Mutations in a minibinder against a Cutaneotrichosporon thioesterase domain-containing protein

The binder covers two parts of the target: its extended N-terminal segment, and a sheet face that mixes hydrophobic and polar side chains. The 70-residue binder pairs its first strand with the segment, meets the sheet with its third strand, and touches both with its helix. All structures and binding effects described here are computed rather than measured.

Target: MLLRQASVVARARAPTLVPRRPIALLHLHPCTRSLSSTPSLRSRSSVNLANLVPATAADVQTFRDRTSGGFTEKHGVANDVTPAGFDPIPPENARGGRDVAGWRALYTGTVGPHWCNLHKTMHGGCAAWLVDNLTGRAVETLGTDTWWGPGVSINLDMTYQAPAHEGMVLDILVTVDRMTGSIAYTRCEVFEQATGERICSGNHVIMWRKPKKK

Starting binder: SDEVEIKLTIKEDENGKIYITVIITGEITPTLLRATPALVRALKEDFPGKKFNVTYRFEGNTIIVTMEQV

Backbone model:
């Protein structure tokens, strides 16, 4: 139930989107019109996964064969994660890319000892690496000759909600919200498979250099 | 044009939980896409000590950002 709200409307140019005054100074007014549901974090059970195309043995092998970042390759965490399913890859559009609107990839994994801190829960840095790596792979998968996926993170933003104990089986859902010729907006949601409890999530905004023009 | 309209709405539920919705309307250019995460960062700084789940949606000429306190 909503008790209070405030709104403001402004015009801005892109480099100056950041508000000049702290938004926390807005006076909230009692919400008298709406007792409508407040948006809430969804559990895994509220996400319709039935439309995903199941990963094939070839998809799993391709996942294993691709070069990942060298940082965690030596730790083998990628070897503990298995593709489970994907949305169909959209066809190339007239601009040489793909019209991506919430394209999804589902992975599963079991928290291993090499994922964990000294308390036998998944290290926050490991979670961030999984988000970075798996969202990056999604962008690479959706790439084309003119919209390629290797790039740099301009934003990696993690939210940690619950511990993932060693031995926990995870569902790891990647969503590519938008992809252009130079930038992609992605997110990743990590759930305990047995309960649907959210473990953590992240947003990853990835940018790459535009191809050199002839 | 690189000018956009920004509608910011802050809501608070009975438990004091904060919900922020940002609706950015205008031409979605690479410049806008690069700048939008900085807006989210600035909003988070207005609520020190609070954690948010952030979701971006893209519909036509609109970016919809939802920040839900966790």
């Amino acid at each position: 139930m909503l008790l209070r709200q405030a709104s403001v409307v402004a015009r801005a140019r892109a480099p100056t989107l950041v508000p000049r005054r702290p938004i926390a100074l807005l006076h909230l007014h009692p919400c008298t019109r709406s007792l409508s549901s407040t948006p809430s974090l969804r559990s895994r059970s509220s996400v319709n996964l039935a439309n995903l195309v199941p990963a094939t043995a070839a998809d799993v092998q391709t996942f294993r064969d691709r070069t990942s970042g060298g940082f965690t390759e030596k730790h083998g965490v990628a070897n503990d994660v298995t593709p489970a399913g994907f949305d169909p890859i959209p066809p190339e559009n007239a601009r040489g890319g793909r019209d991506v609107a919430g394209w999804r990839a589902l992975y599963t994994g079991t928290v291993g000892p090499h994922w964990c801190n000294l308390h036998k829960t998944m290290h926050g840095g490991c979670a961030a690496w999984l988000v970075d790596n798996l969202t990056g792979r999604a962008v690479e998968t959706l790439g084309t000759d003119t919209w390629w996926g290797p790039g740099v993170s301009i934003n990696l933003d993690m939210t940690y909600q619950a511990p993932a104990h060693e031995g926990m089986v995870l569902d790891i859902l990647v969503t590519v919200d938008r992809m252009t010729g130079s930038i992609a907006y992605t997110r990743c949601e990590v759930f305990e498979q047995a309960t649907g409890e959210r473990i953590c999530s992240g947003n990853h905004v990835i940018m790459w250099r535009k191809p050199k023009k002839k | 044009s690189d000018e956009v309209e920004i509608k910011l709405t802050i809501k608070e539920d009975e438990n004091g939980k904060i919900y922020i919705t940002v609706i950015i309307t205008g031409e979605i250019t690479p410049t806008l896409l690069r700048a939008t995460p900085a807006l989210v960062r600035a909003l988070k700084e207005d609520f020190p000590g609070k954690k948010f789940n952030v979701t971006y949606r893209f519909e036509g000429n609109t970016i919809i950002v939802t920040m839900e306190q966790v």

Each design mutates the running best, initially the starting binder. Mutated positions always belong to the binder.

The first design is P37->I + N53->E. Helix residue P37 rests on target N155, Y185 and V205, while N53, in the third strand, hydrogen-bonds to target S201. The predicted result is a large regression from the running best. No reliable placement emerges, so either a bulkier helix residue or a new charge against the sheet could be responsible.

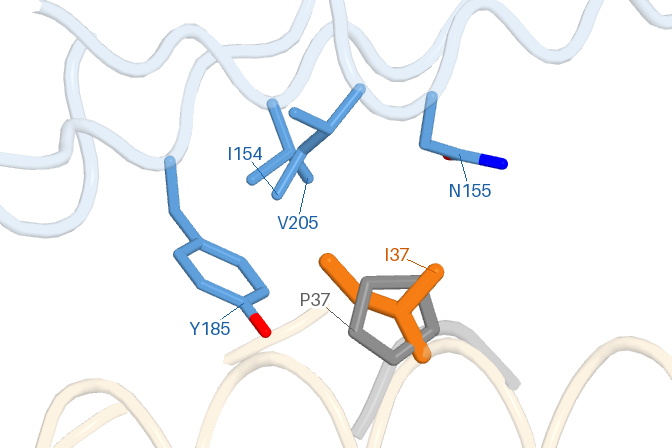
P37->I overlaid on the earlier pose near target N155, Y185 and V205, with the old side chain gray, the new one orange and target residues blue. Throughout, dashed lines are the polar contacts of just the one model drawn; only those that persist from model to model count as bonds in the text.

P37->W + F47->M replaces the same proline and a loop phenylalanine that has no consistent target contact. In terms of predicted binding, this is a long step backward. The binder again lacks a dependable pose. Both proline replacements are larger, suggesting limited room there, though neither is tested alone.

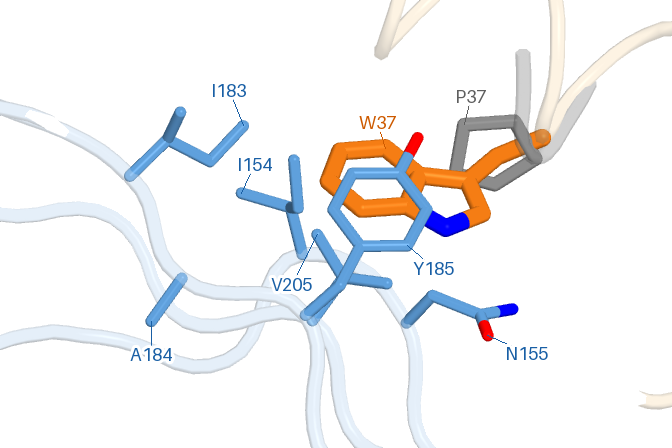
P37->W overlaid on the earlier pose near target N155, I183, Y185 and V205.

In D13->I + L39->Y, the first-strand aspartate grazes target M1, L2 and L3, and the helix leucine lies against target L17 and P19. The pair probably leaves the binder holding the target more tightly, and it becomes the running best. I13 packs against target L2 and L41, while Y39 adds target V18 to the leucine's contacts. Both plausibly cover hydrophobic surface better, but their contributions cannot be separated.

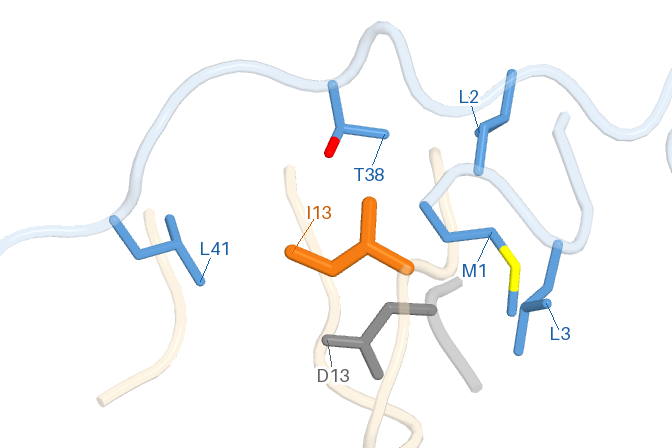
D13->I beside target M1, L2, L3 and L41.

E3->D + K7->R alters the first strand, where E3 brushes target A12 and R13 and K7 leans on target V9. The prediction is essentially no change, and the running best stands. D3 forms a salt bridge with target R13 and R7 keeps the lysine's contact. Binder D2 stops packing against that same R13, which may offset the gain.

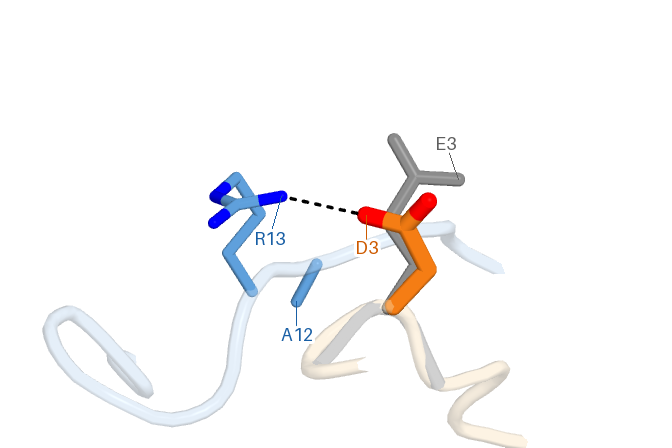
E3->D beside target A12 and R13.

I28->H + F47->W changes two loop residues: I28 only skims target R178, and F47 has no lasting contact. For predicted binding, this is an improvement, and both mutations are carried forward. H28 hydrogen-bonds to target R178, a plausible benefit of placing a polar ring beside arginine. W47 still makes no consistent contact, so any contribution from it is unexplained. Elsewhere, binder V4 gains packing on target A12, and binder I13 loses target L2.

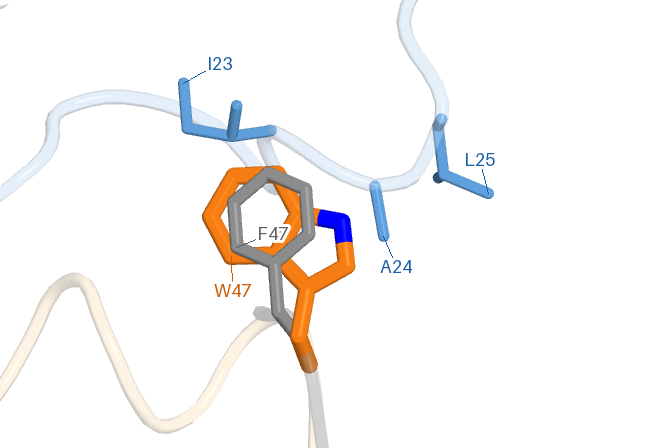
F47->W near target I23, A24 and L25.

In I10->N + L43->W, strand residue I10 pairs its backbone with target A6 and touches target L28, while helix residue L43 meets target P19 and I23. The binder is expected to hold far less tightly. It has no trustworthy pose. Asparagine may suit the greasy site poorly, and tryptophan may crowd it.

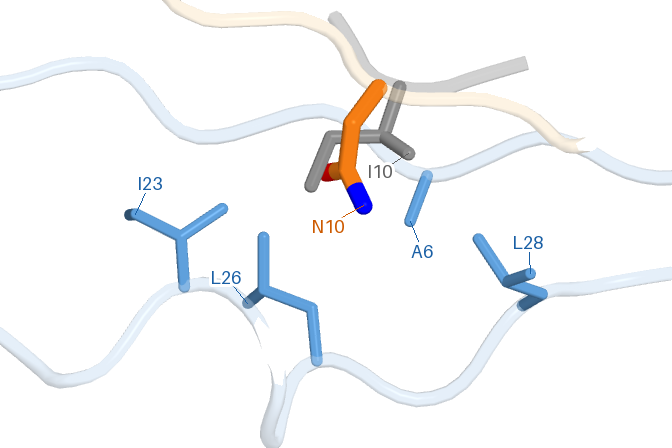
I10->N overlaid on the earlier pose near target A6, I23, L26 and L28.

I6->L + Y39->F changes two residues touching target L17; I6 also pairs with the backbone of target A10, and Y39 covers target V18 and P19. The computed outcome is a regression from the running best. All these contacts persist, so they do not explain it. Isoleucine's greater preference for strands or the tyrosine hydroxyl might matter.

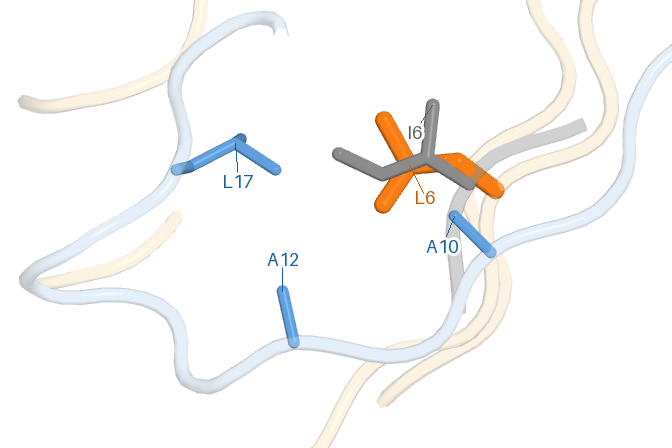
I6->L beside target A10, A12 and L17.

L32->H + N53->K replaces a helix leucine resting on target A14 and the asparagine bonded to target S201. Predicted binding takes a large step backward, and no convincing pose remains. Both charges have now fared badly at position 53, hinting that a neutral amide fits best, although histidine at a hydrophobic contact could equally explain this result.

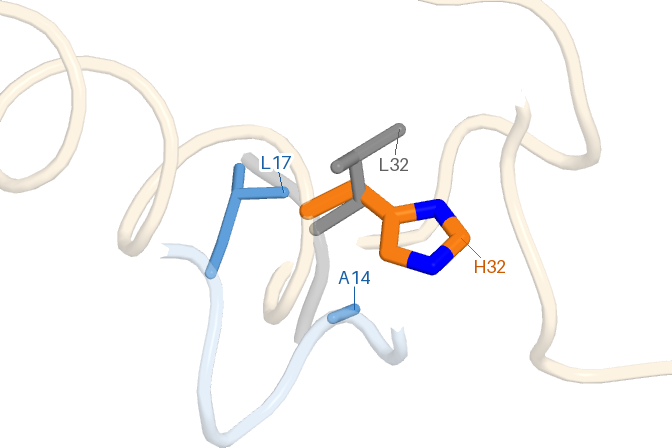
L32->H overlaid on the earlier pose near target A14 and L17.

In D2->L + W47->M, D2 near the binder's tip forms a salt bridge with target R13, a backbone bond with target A14 and packing with target P15; W47 has no regular partner. The binder probably grips much less tightly. Its L2 only grazes target A12, R13 and A14, whereas M47 reaches target I23 and binder I10 reaches target L26. Losing the aspartate's anchoring may outweigh the added packing, though methionine at 47 has now appeared in two poor designs.

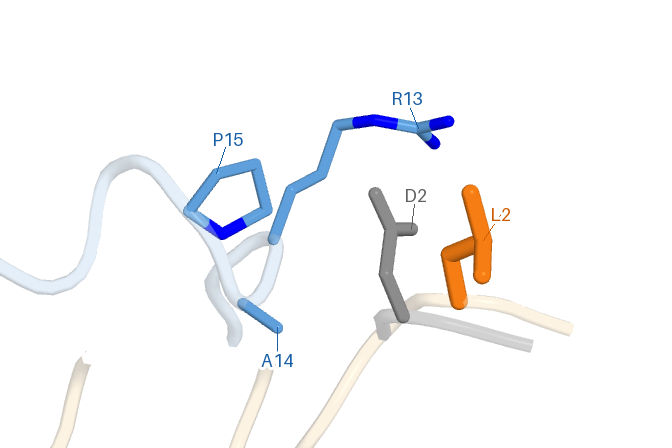
D2->L beside target R13, A14 and P15.

E3->A + K11->R concerns first-strand residues, with E3 brushing target A12 and K11 lying on target L2. The prediction is a steep regression. A3 remains peripheral, R11 adds packing and a hydrogen bond to target Q5, and binder P37 loses contact with target Y185. These changes do not clearly account for so large a drop, though removing an acid and retaining a base beside an arginine-rich segment may contribute.

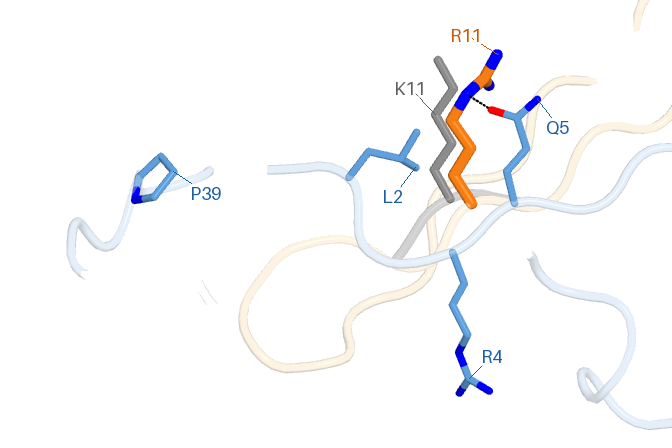
K11->R beside target L2, R4 and Q5.

In L43->F + F52->L, the leucine sits against target P19 and I23, and third-strand F52 hydrogen-bonds through its backbone to target T159. In binding terms, the model gives a major step backward, with no reliable pose. Both aromatic replacements at 43 accompany this result, suggesting crowding, but losing the ring at 52 could also disturb the binder's fold.

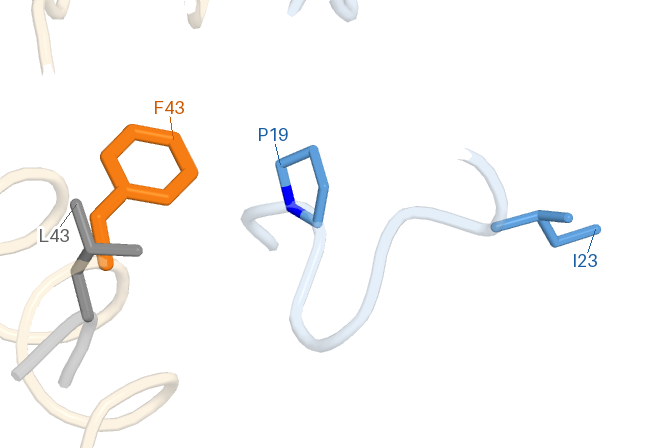
L43->F beside target P19 and I23.

E5->R + K7->I changes the two first-strand residues that flank target V9. The binder is expected to bind far less tightly, and its placement becomes uncertain. Arginine at 5 may be repelled by nearby target R11. Position 7 earlier accepted arginine, so it may also prefer a long, charged side chain to isoleucine.

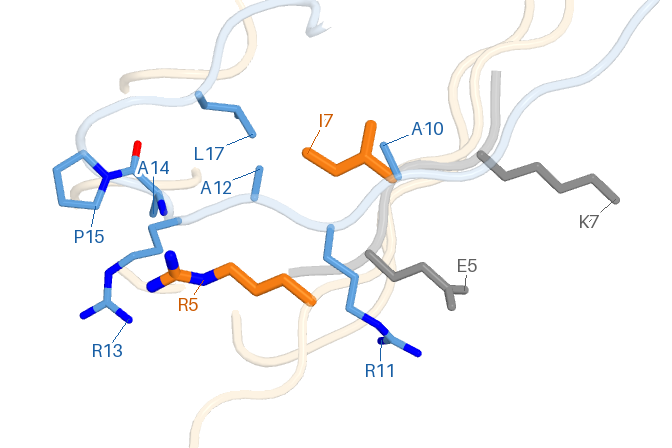
E5->R + K7->I overlaid on the earlier pose near target A10, R11, A12 and R13.

In T9->A + T36->H, strand residue T9 hydrogen-bonds to target S7, and helix residue T36 lightly touches target L17 and Y185. The computed result is a severe regression, without a credible pose. Alanine gives up a hydroxyl and favors strands less, while histidine may be too large for the space between those two target residues.

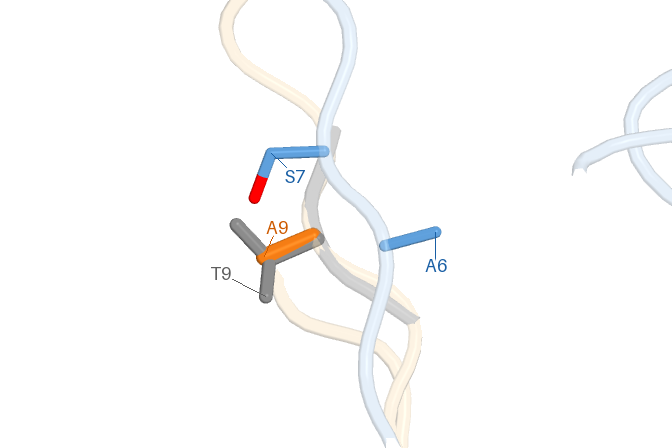
T9->A overlaid on the earlier pose near target A6 and S7.

E12->N + K44->V replaces two charged residues. Strand residue E12 forms a salt bridge with target R4 and backbone bonds with target L3 and R4; helix residue K44 forms a salt bridge with target D157. Predicted binding falls far behind the running best. The pose shifts, N12 scarcely reaches R4, and V44 has no stable partner. Binder K11 and E14 lose packing on target L2 and a backbone bond to target M1, respectively, suggesting that the charge pairs help hold the chains in register.

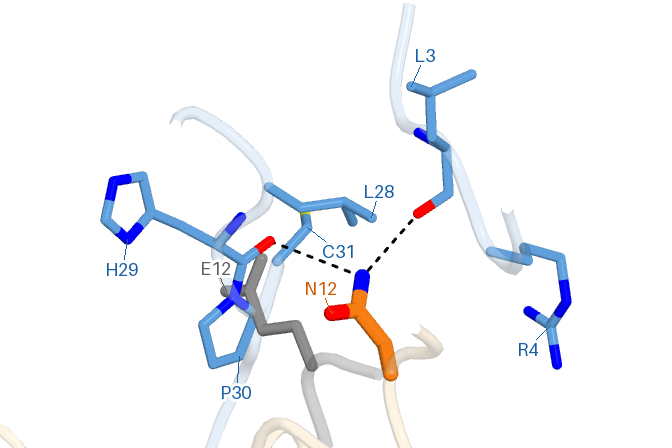
E12->N beside target L3, R4 and L28.

In I13->R + E68->R, I13 packs against target M1, and E68, in the fourth strand, just reaches target R42. The binder probably holds less tightly. Its R13 merely grazes target M1 and L3, and R68 has no persistent contact, although binder N53 gains a hydrogen bond to target Q161. Like the original aspartate, arginine seems a poor match for the hydrophobic surface at 13; reversing the charge near target R42 may also cost something.

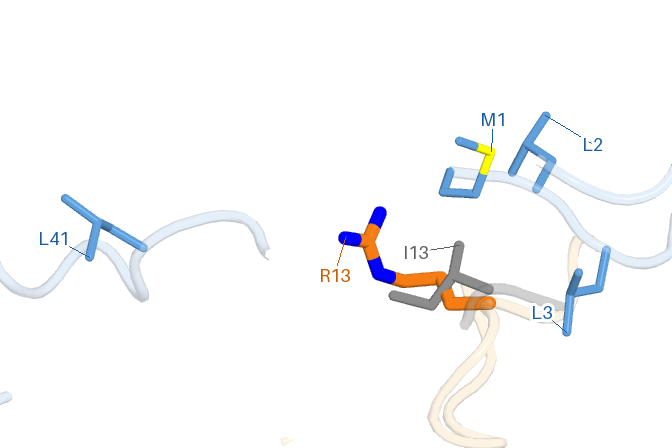
I13->R beside target M1, L2, L3 and L41.

L8->F + K11->F alters the first strand, where L8 pairs with the backbone of target V8 and packs on V8 and I23, and K11 touches target L2. The prediction is a large regression, with no dependable pose. The rings may be too bulky for these close contacts, but neither can be blamed alone.

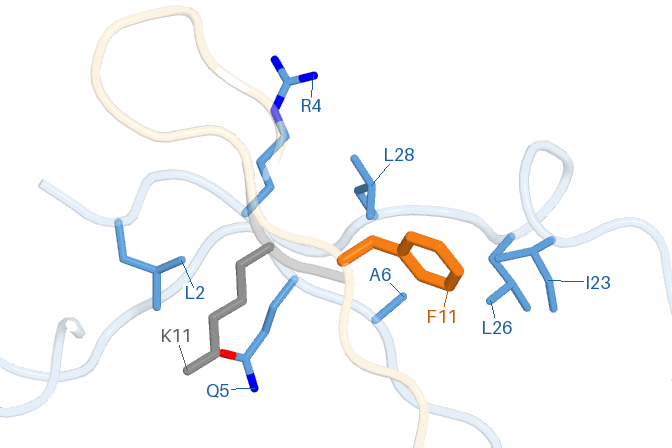
K11->F overlaid on the earlier pose near target L2, R4 and Q5.

The overall best design carries D13->I + I28->H + L39->Y + F47->W. It has a confidently modelled interface and is predicted to bind far better than the starting binder.

Final binder: SDEVEIKLTIKEIENGKIYITVIITGEHTPTLLRATPAYVRALKEDWPGKKFNVTYRFEGNTIIVTMEQV

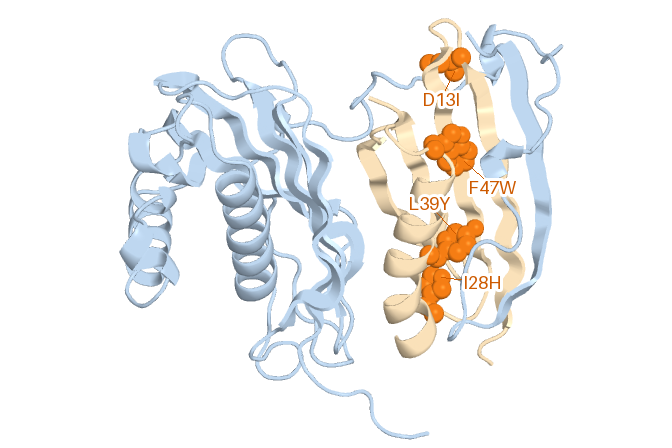
The whole final complex, with the target pale blue, the binder pale orange and side chains that differ from the start as orange spheres.

The predictions favor a binder that pairs its first strand along the target's N-terminal segment, with acids at binder positions 2 and 12 facing target R13 and R4, and threonine at 9 facing target S7. Aliphatic side chains suit binder positions 6, 8, 10, 13 and 43, with tyrosine at 39 covering target L17, V18 and P19. On the sheet, the favored arrangement keeps binder L33, compact P37, Y56 and F58 around target Y185, and offers K44 to target D157, neutral N53 to target S201 and H28 to target R178. W47 is retained without an evident interface role.

Because mutations come in pairs, these preferences remain inferences. The predictions argue against extra bulk at binder positions 8, 36, 37 and 43, charge at 13 or 53, added positive charge beside target arginines, and removal of the salt bridges.